The target is a lipoprotein from an unclassified archaeon, or possibly one domain of it. The site is a largely helical patch and its neighbouring loops, where hydrophobic side chains lie beside polar and acidic ones.

Target sequence: MKKIFAALLVIFLAGCTQTEYSLNDVCTSPEGASMKLLDAIQIAANSECADEGTLTQIYNCNNVTGTWWIDMSVIDAEGCSPACVVSVEDNSATVNWRCTGLIQ

The binder is an antibody Fv, which starts as: VH: QVKLVQSGAEVKKPGASVKVSCKASGYLFDFFVWAWVRQAPGQGLEWIGEIFPLYDEINYAQKFQGRATMTADTSTSTVYMELSSLRSEDTAVYYCARRARKRRHFNVWGQGTTVTVSS VL: DIQMTQSPSSLSASVGDRVTITCQASQDISNYLNWYQQKPGKAPKLLIYYASSLRSGVPSRFSGSGSGTDYTFTISSLQPEDIATYYCQQADSLPFTFGGGTKVEIK

Here is the predicted structure of the unmutated complex.
């Protein structure tokens, strides 16, 4: 199978979970706190997330955990899909590496 | 990782102006602070100024106020610094660097642009 | 503007030696003090920020300490790849200002 098949699979998994967000879109926590994407990006940019890798424009709101997720690009992150996770409740930002545990 | 790629070397005469560019890779250009720092031959580092494009906040060292002009182009992720009324002591390598607005350190730097001012 | 006095201006040491560089600020900078390494023909590289915080990926032989006006940078065991000029930089207030640099060489 060609690399096109593998690339298509990756794009399918990443691209099908998310439509575009705008900067004024809001993520709401179960406790009722809310945060605009604009504010989440600023928190992430001012956190260690921006030191660990490059913040991308792929965003997700998880309203079960009350978190904004900003996908990250990191060199040699094979087996991992890192994201900067911004808490709507406490304004914290941390890297979640989302490693699959695949054996090489 | 974010890369900063600067324009090529310049040779200028006293009294001229020079405009140096710095193109950033990656995303979210407006959300970071872009600074210019220079280094004269055999000398230390000197901060010139910085720009935060999201809110159009610009700061210059007093020494460069009125001679340095910084601009940012969000559509191309490029920051510019223009220095006018050049003198021989403006001969230096000019670096662009990036920091987060609330973190006070430059963790990404361009390769530098050599500007030579000679009669 | 805050003046930064860095010493020594140069030093020569053997591999494995402990190296110490100092910076003194003309006023209290509240630990807003960074250390950069610069090799010839290259841009500065951040090693330490906020006086003592080691940047991710920087070897643990590098450390920083100090407070107020007096700050210290230490290489616990000098390696051949540590040949460079080191600069301190205050980040307490604009304009940010740098020390004069310390050129580190190996005997």
């Amino acid at each position: 199978m060609k690399k096109i098949f593998a690339a298509l699979l990756v794009i399918f998994l990443a691209g099908c979970t998310q439509t575009e967000y705008s900067l004024n879109d809001v993520c709401t926590s179960p406790e009722g706190a809310s945060m605009k994407l604009l504010d989440a990006i600023q928190i992430a940019a001012n956190s260690e997330c921006a030191d660990e890798g490059t913040l991308t424009q792929i965003y997700n709101c998880n309203n079960v955990t009350g978190t904004w997720w900003i996908d990250m690009s990191v060199i040699d992150a094979e087996g991992c899909s890192p994201a900067c996770v911004v808490s709507v409740e406490d304004n914290s930002a941390t890297v979640n590496w989302r490693c699959t545990g695949l054996i090489q | 990782q974010v890369k900063l790629v600067q324009s090529g070397a310049e040779v200028k005469k006293p009294g001229a102006s020079v405009k140096v560019s710095c193109k950033a890779s990656g995303y979210l250009f407006d959300f970071f602070v872009w600074a210019w720092v220079r280094q004269a031959p055999g000398q230390g580092l000197e901060w010139i100024g910085e720009i935060f494009p999201l809110y159009d906040e610009i700061n210059y060292a007093q020494k460069f106020q009125g001679r340095a002009t910084m601009t940012a182009d969000t559509s191309t992720s490029t920051v510019y610094m223009e220095l006018s009324s050049l003198r021989s002591e403006d001969t230096a390598v000019y670096y662009c660097a990036r920091r987060a607005r609330k973190r006070r350190h430059f963790n990404v730097w361009g390769q530098g642009t050599t500007v030579t001012v000679s009669s | 503007d805050i003046q930064m006095t860095q010493s020594p201006s140069s030093l020569s040491a053997s591999v494995g030696d402990r190296v110490t560089i100092t910076c003194q600020a003309s006023q209290d900078i509240s630990n807003y003090l960074n250390w950069y390494q610069q090799k010839p023909g290259k841009a500065p590289k951040l090693l330490i920020y906020y006086a003592s915080s080691l940047r991710s990926g920087v070897p643990s032989r590098f450390s920083g300490s100090g407070s107020g006006t007096d700050y210290t940078f230490t290489i616990s065991s000098l390696q051949p790849e540590d040949i460079a000029t080191y600069y301190c930089q205050q980040a307490d207030s604009l304009p940010f200002t740098f020390g004069g640099g310390t050129k580190v060489e190996i005997k």

The structures and all effects on binding come from prediction, so they are plausible estimates and not measurements. Numbering is sequential along each chain, with no antibody scheme applied; binder residues carry VH or VL, and unprefixed residues are the target's.

In the starting model, CDR-H1 covers the hydrophobic part of the site: VH Leu28 rests on Ile41 and Leu55, and VH Phe31 on Leu38, Ile41 and Gln42. CDR-H2 meets Gln42, while CDR-H3 runs its backbone along Asn46 and pairs VH Arg103 with Asp51. Each variant is made from the best design so far, the incumbent, and compared with it.

The first variant is VH Phe52Leu, at a CDR-H2 position with no consistent target contact. Predicted binding deteriorates sharply, and the starting design stays. The variant cannot be placed reliably on the target. No lost contact explains this, though the ring may support the loops around it in this background.

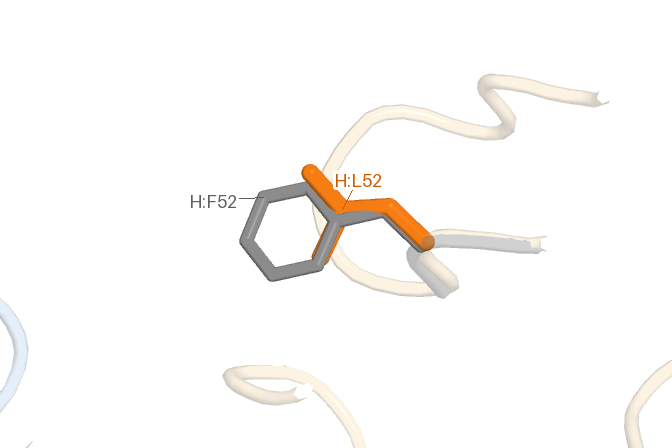
VH Phe52Leu is laid onto the incumbent's pose, with the old side chain gray and the new one orange; target residues, blue in the close-ups, are here too distant to draw. Throughout, dashed lines are the polar contacts of just the one model drawn; only those that persist from model to model count as bonds in the text.

VH Leu28Ile alters the side chain lying on Ile41 and Leu55. This variant is expected to associate less readily than the incumbent and is dropped. Isoleucine reaches the same residues, so the difference is probably one of fit, with a branch nearer the backbone suiting this surface less well.

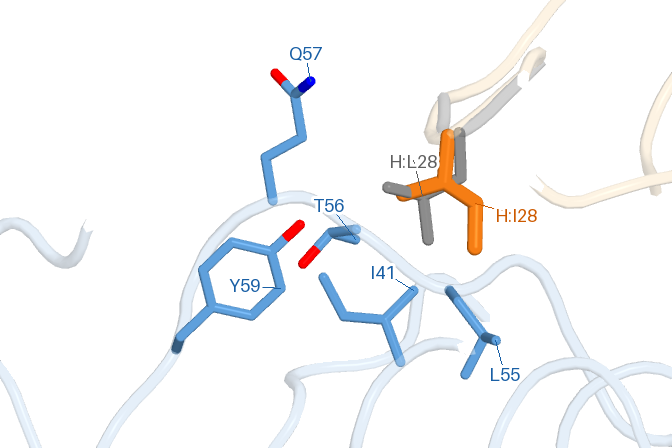
VH Leu28Ile is shown with target Ile41, Leu55, Thr56, Gln57 and Tyr59.

VH Phe31Met/Phe32Lys/His105Thr replaces the ring on Leu38, Ile41 and Gln42, the adjacent ring on Ala45 and Ala50, and a histidine that grazes Asp51. Modelled binding is far weaker than the incumbent's, and none of these is kept. No dependable pose emerges. Losing aromatic packing while bringing a charge against alanines is plausibly costly, but the individual effects cannot be separated.

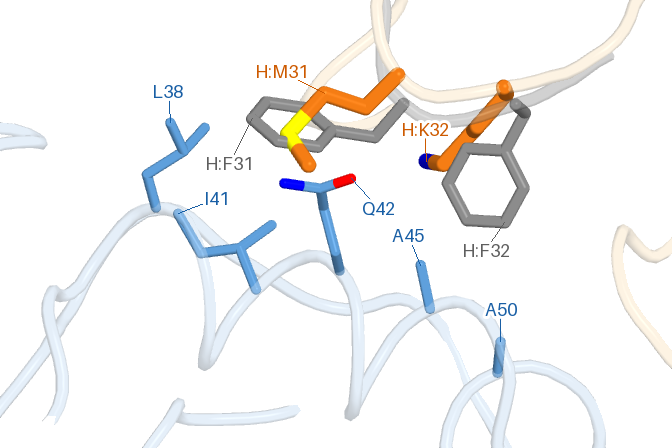
VH Phe31Met/Phe32Lys is overlaid on the incumbent's pose beside target Leu38, Ile41, Gln42, Ala45 and Ala50.

VL Ser30Tyr changes a CDR-L1 serine that makes no lasting contact with the target. The computed interaction keeps about the strength of the incumbent's, and the substitution is not adopted. Tyrosine finds no partner either, presumably because this position lies outside the interface.

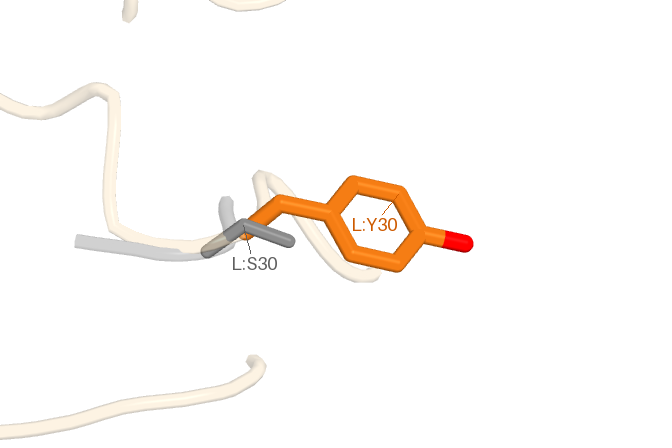
VL Ser30Tyr is shown with no target residue near enough to draw.

The next variant combines VH Tyr27Gln/Leu54Phe with VL Ser56Asn. The tyrosine lies against Thr56 and Gln57, the leucine against Gln42, and the serine just brushes Glu52. Together, the substitutions appear to disfavor binding strongly in the prediction, and the incumbent stands. VH Gln27 keeps the old packing and adds a hydrogen bond to the Gln57 backbone, and VL Asn56 bonds to Glu52. VH Phe54, however, sits on Leu38 instead of Gln42, and VH Tyr55 loses its hydrogen bond to Gln42. That disruption may outweigh the new bonds, although no single substitution can be blamed.

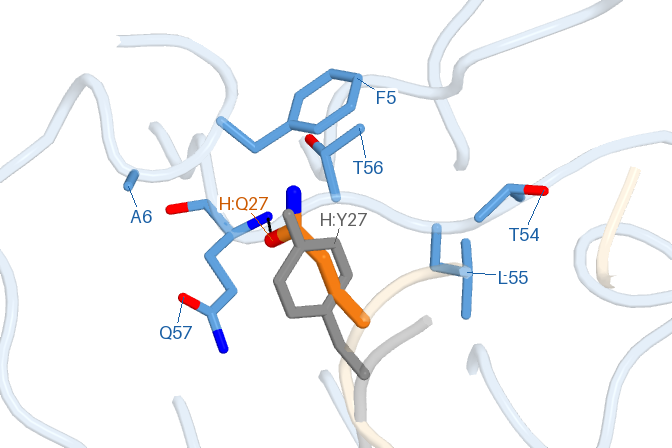
VH Tyr27Gln is shown with target Phe5, Ala6, Thr54, Leu55, Thr56 and Gln57.

VH Phe31Leu changes only the ring that spans Leu38, Ile41 and Gln42. It severely compromises predicted affinity and is discarded. The Fv no longer settles into a convincing pose. Hydrophobicity alone seems insufficient here, and bridging these turns of helix probably takes the breadth of the ring.

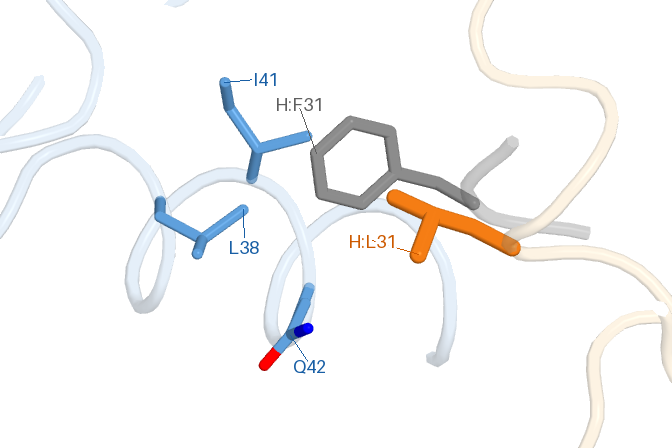
VH Phe31Leu is shown with target Leu38, Ile41 and Gln42.

VH Arg99Lys exchanges one basic residue for another at a CDR-H3 position with no regular target contact. Computed binding falls far below the incumbent's, so the arginine stays. Lysine also makes no steady contact, yet the pose shifts. VH Phe32 trades Ala50 for Leu55, VH Ala100 moves from Asn46 to Asp51, and VH Arg101 leans on Asn46 but loses its backbone hydrogen bond there. This suggests that VH position 99 influences how the loop is presented, through more than its charge.

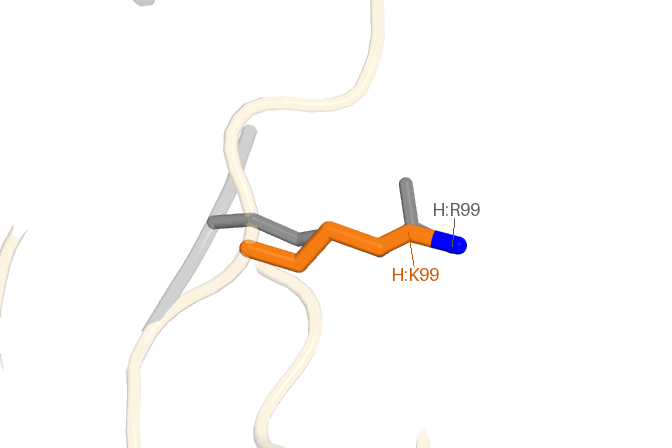
VH Arg99Lys is shown with the incumbent laid onto the new pose and no target residue within drawing distance.

VH Lys102Leu replaces a residue that rests on Asn46 and hydrogen-bonds to it through the binder's backbone. The variant is predicted to associate more readily, and it becomes the incumbent. Leucine preserves both interactions, so the contacts do not explain the gain. The backbone bond, at least, has no need of a charged side chain.

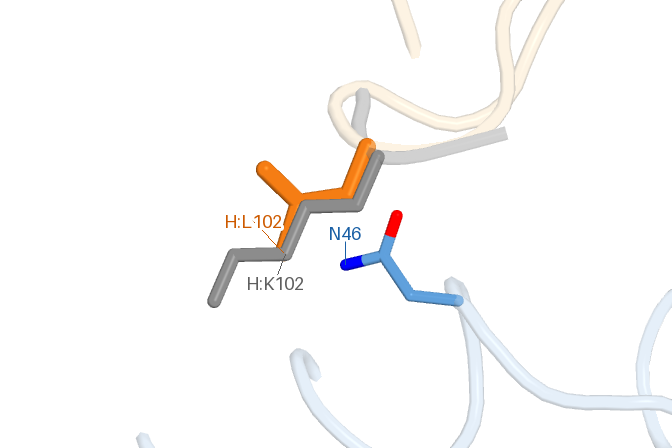
VH Lys102Leu is shown with target Asn46.

On this background, VH Ala100Asn enlarges a small residue that also sits against Asn46. Modelled binding is much weaker, and the alanine is retained. The asparagine bonds to the backbone of Ala45 and gives up the packing on Asn46, which looks like a poor exchange in this version of the loop.

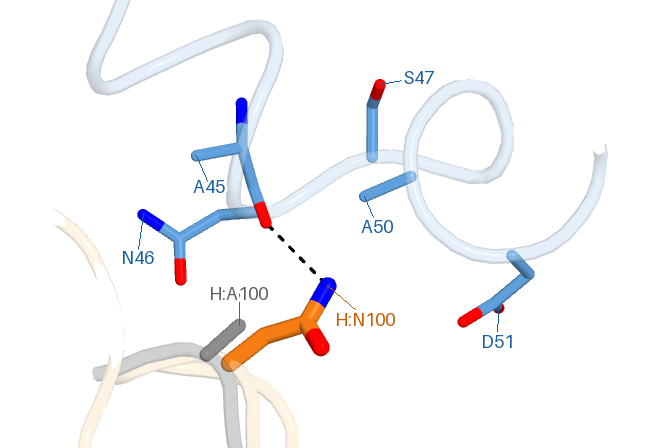
VH Ala100Asn is shown with target Ala45, Asn46, Ser47, Ala50 and Asp51.

VH Ala100Ser adds just a hydroxyl to the same alanine beside Asn46. The predicted interaction loses a great deal of strength, and the incumbent remains. The Fv shifts, with the serine now hydrogen-bonding to Glu52 and Trp97 and lying against the latter. Again VH position 100 has left Asn46, and new polar contacts apparently do not compensate.

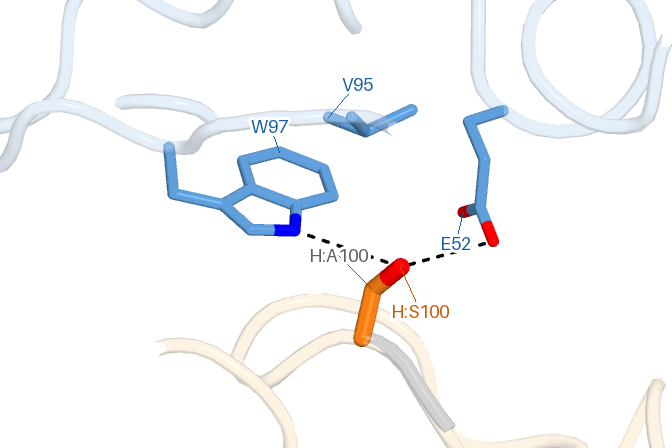
VH Ala100Ser is shown with target Glu52, Val95 and Trp97, with the incumbent laid onto the new pose.

VH Leu54Trp puts a large ring in place of a leucine that, in the incumbent, touches Leu38 and Gln42. Taken on its own, it is predicted to disfavor binding heavily and is dropped. Tryptophan reaches Leu23 and Leu38 but leaves Gln42, and the hydrogen bond from VH Tyr55 to Gln42 disappears. The variant with phenylalanine here loses the same bond, so aromatic bulk probably disturbs the way CDR-H2 holds this glutamine.

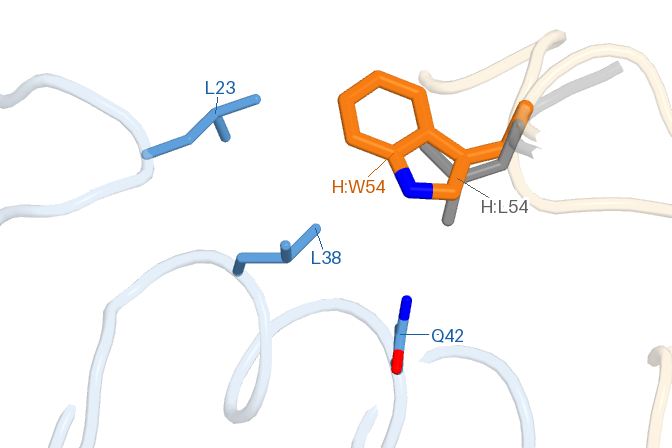
VH Leu54Trp is shown with target Leu23, Leu38 and Gln42.

VH Ala100Asn/Leu102Lys with VL Ser30Tyr changes the alanine and leucine on Asn46, along with the serine outside the interface. The combination greatly reduces expected affinity and is not kept. VH Asn100 again bonds to the Ala45 backbone instead of resting on Asn46, VH Lys102 keeps that position's usual contacts, and VL Tyr30 stays unengaged. Restoring the lysine does not seem enough to accommodate the asparagine.

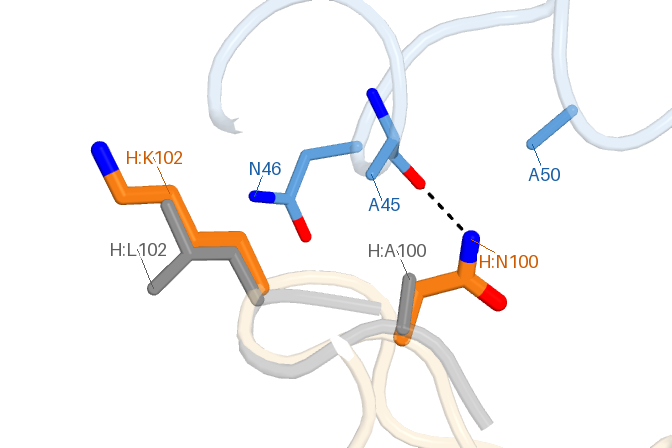
VH Ala100Asn/Leu102Lys is shown with target Ala45, Asn46 and Ala50.

VH Arg103Leu replaces the arginine that lies along Asn46 and forms a salt bridge with Asp51. Predicted binding deteriorates steeply, leaving the incumbent in place. No reliable pose is found. Leucine cannot pair with a carboxylate, and the salt bridge is likely one of the anchors of CDR-H3.

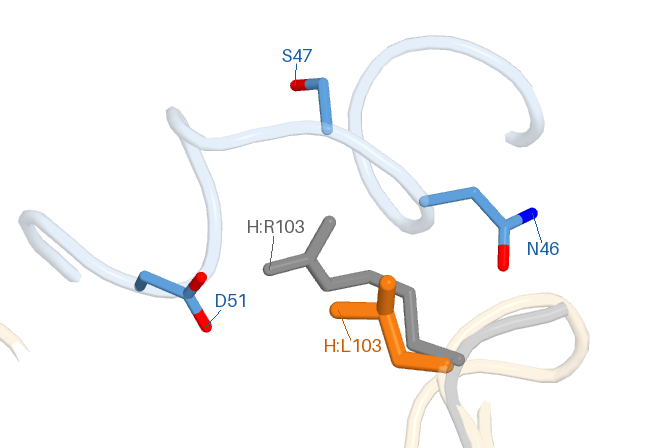
VH Arg103Leu is overlaid on the incumbent's pose beside target Asn46, Ser47 and Asp51.

VH Leu28Ser puts a small polar residue where leucine covers Ile41 and Leu55. The variant is computed to associate far less readily and is set aside. Serine scarcely reaches either residue, and the pose moves. Together with the milder loss for isoleucine, this suggests that the patch needs hydrophobic bulk first and leucine's particular shape second.

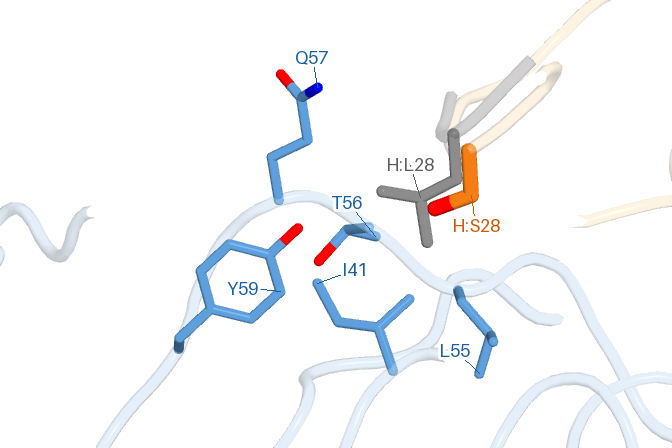
VH Leu28Ser is shown with target Ile41, Leu55, Thr56, Gln57 and Tyr59.

VH Arg99Tyr/Ala100Asn/Leu102Lys changes the arginine that lacks a steady target partner, plus the alanine and leucine on Asn46. Predicted binding is stronger than the incumbent's, and all three substitutions are carried forward. VH Tyr99 only skims Asn46, but VH Asn100 now rests on it and bonds to the backbone of Ser47. VH Lys102 touches Asn46 without the backbone bond, and VH Arg103 no longer lies against it. Further away, VH Gln1 gains contact with Gly53 and a bond to the Ile75 backbone, and VH Leu28 reaches Gln57.

Every earlier variant with VH Asn100 has arginine before it and fares badly, so the tyrosine may reshape the loop and let the asparagine sit differently. It is not tested alone, however, and the credit belongs to the combination.

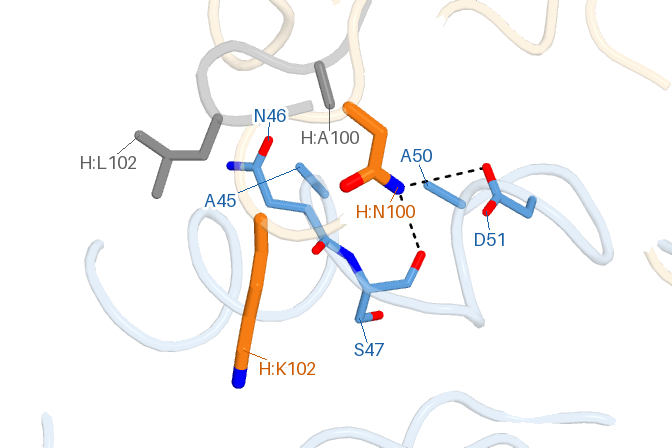
The VH Ala100Asn/Leu102Lys part of the variant is shown with target Ala45, Asn46, Ser47, Ala50 and Asp51.

VH Phe52Leu is tried on this incumbent, where the phenylalanine lightly touches Gln42. The modelled interaction gains strength, and the substitution is kept. Leucine has no persistent target contact, and VH Gln1 loses its new interactions with Gly53 and the Ile75 backbone, so the contacts offer no explanation. Since the same substitution is very damaging in the starting design, its effect presumably depends on the altered CDR-H3.

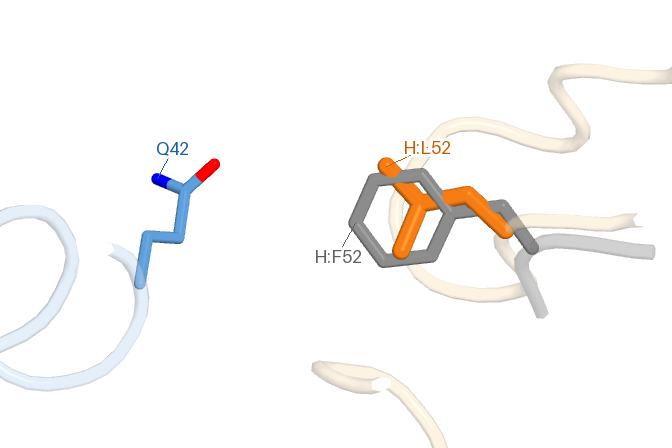
VH Phe52Leu is shown with target Gln42.

The best design overall is therefore VH Phe52Leu/Arg99Tyr/Ala100Asn, with the original VH Lys102 restored and VL unchanged. It is predicted to bind far better than the starting design, and its interface is modelled with confidence.

Final sequence: VH: QVKLVQSGAEVKKPGASVKVSCKASGYLFDFFVWAWVRQAPGQGLEWIGEILPLYDEINYAQKFQGRATMTADTSTSTVYMELSSLRSEDTAVYYCARYNRKRRHFNVWGQGTTVTVSS VL: DIQMTQSPSSLSASVGDRVTITCQASQDISNYLNWYQQKPGKAPKLLIYYASSLRSGVPSRFSGSGSGTDYTFTISSLQPEDIATYYCQQADSLPFTFGGGTKVEIK

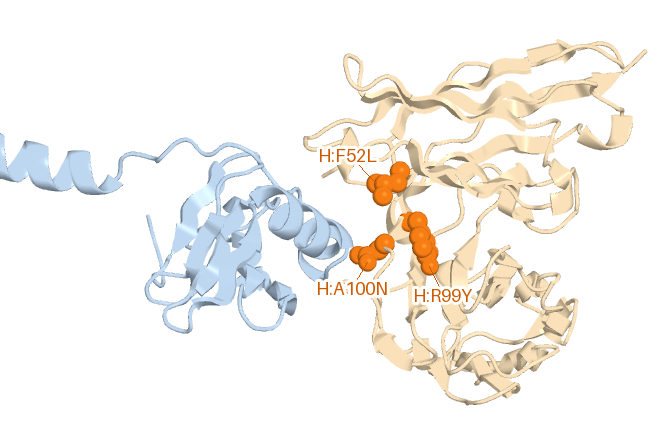
The whole final complex is shown with the target pale blue, the binder pale orange and the VH Phe52Leu/Arg99Tyr/Ala100Asn side chains as orange spheres.

Against this target, the predictions favor an interface carried by VH, with closely fitted hydrophobic residues in CDR-H1. They prefer leucine at VH 28 for Ile41 and Leu55, and phenylalanine at VH 31 for Leu23, Leu38, Ile41 and Gln42. VH Tyr27 on Thr56 and Gln57 and VH Phe32 on Ala45 complete that surface, though neither is tested alone. In CDR-H2, they favor the moderate size of VH Leu54, which leaves VH Tyr55 bonded to Gln42.

On the polar side, they favor a CDR-H3 that stays close to Asn46, through VH Asn100, VH Lys102 and the backbone of VH Arg101, while VH Arg98 bonds to the Ala50 backbone. Asp51 is best met by a positive charge and hydrogen-bond donors: the salt bridge from VH Arg103, joined in the final model by VH Asn100, VH His105 and VH Asn107.

The predictions argue against shrinking VH 28 or VH 31, putting a large aromatic at VH 54, removing the charge at VH 103, or gaining a hydrogen bond at the expense of packing on Gln42 or Asn46. They favor VH Asn100 only alongside VH Tyr99, and VH Leu52 only with both, so these substitutions are best carried as a set.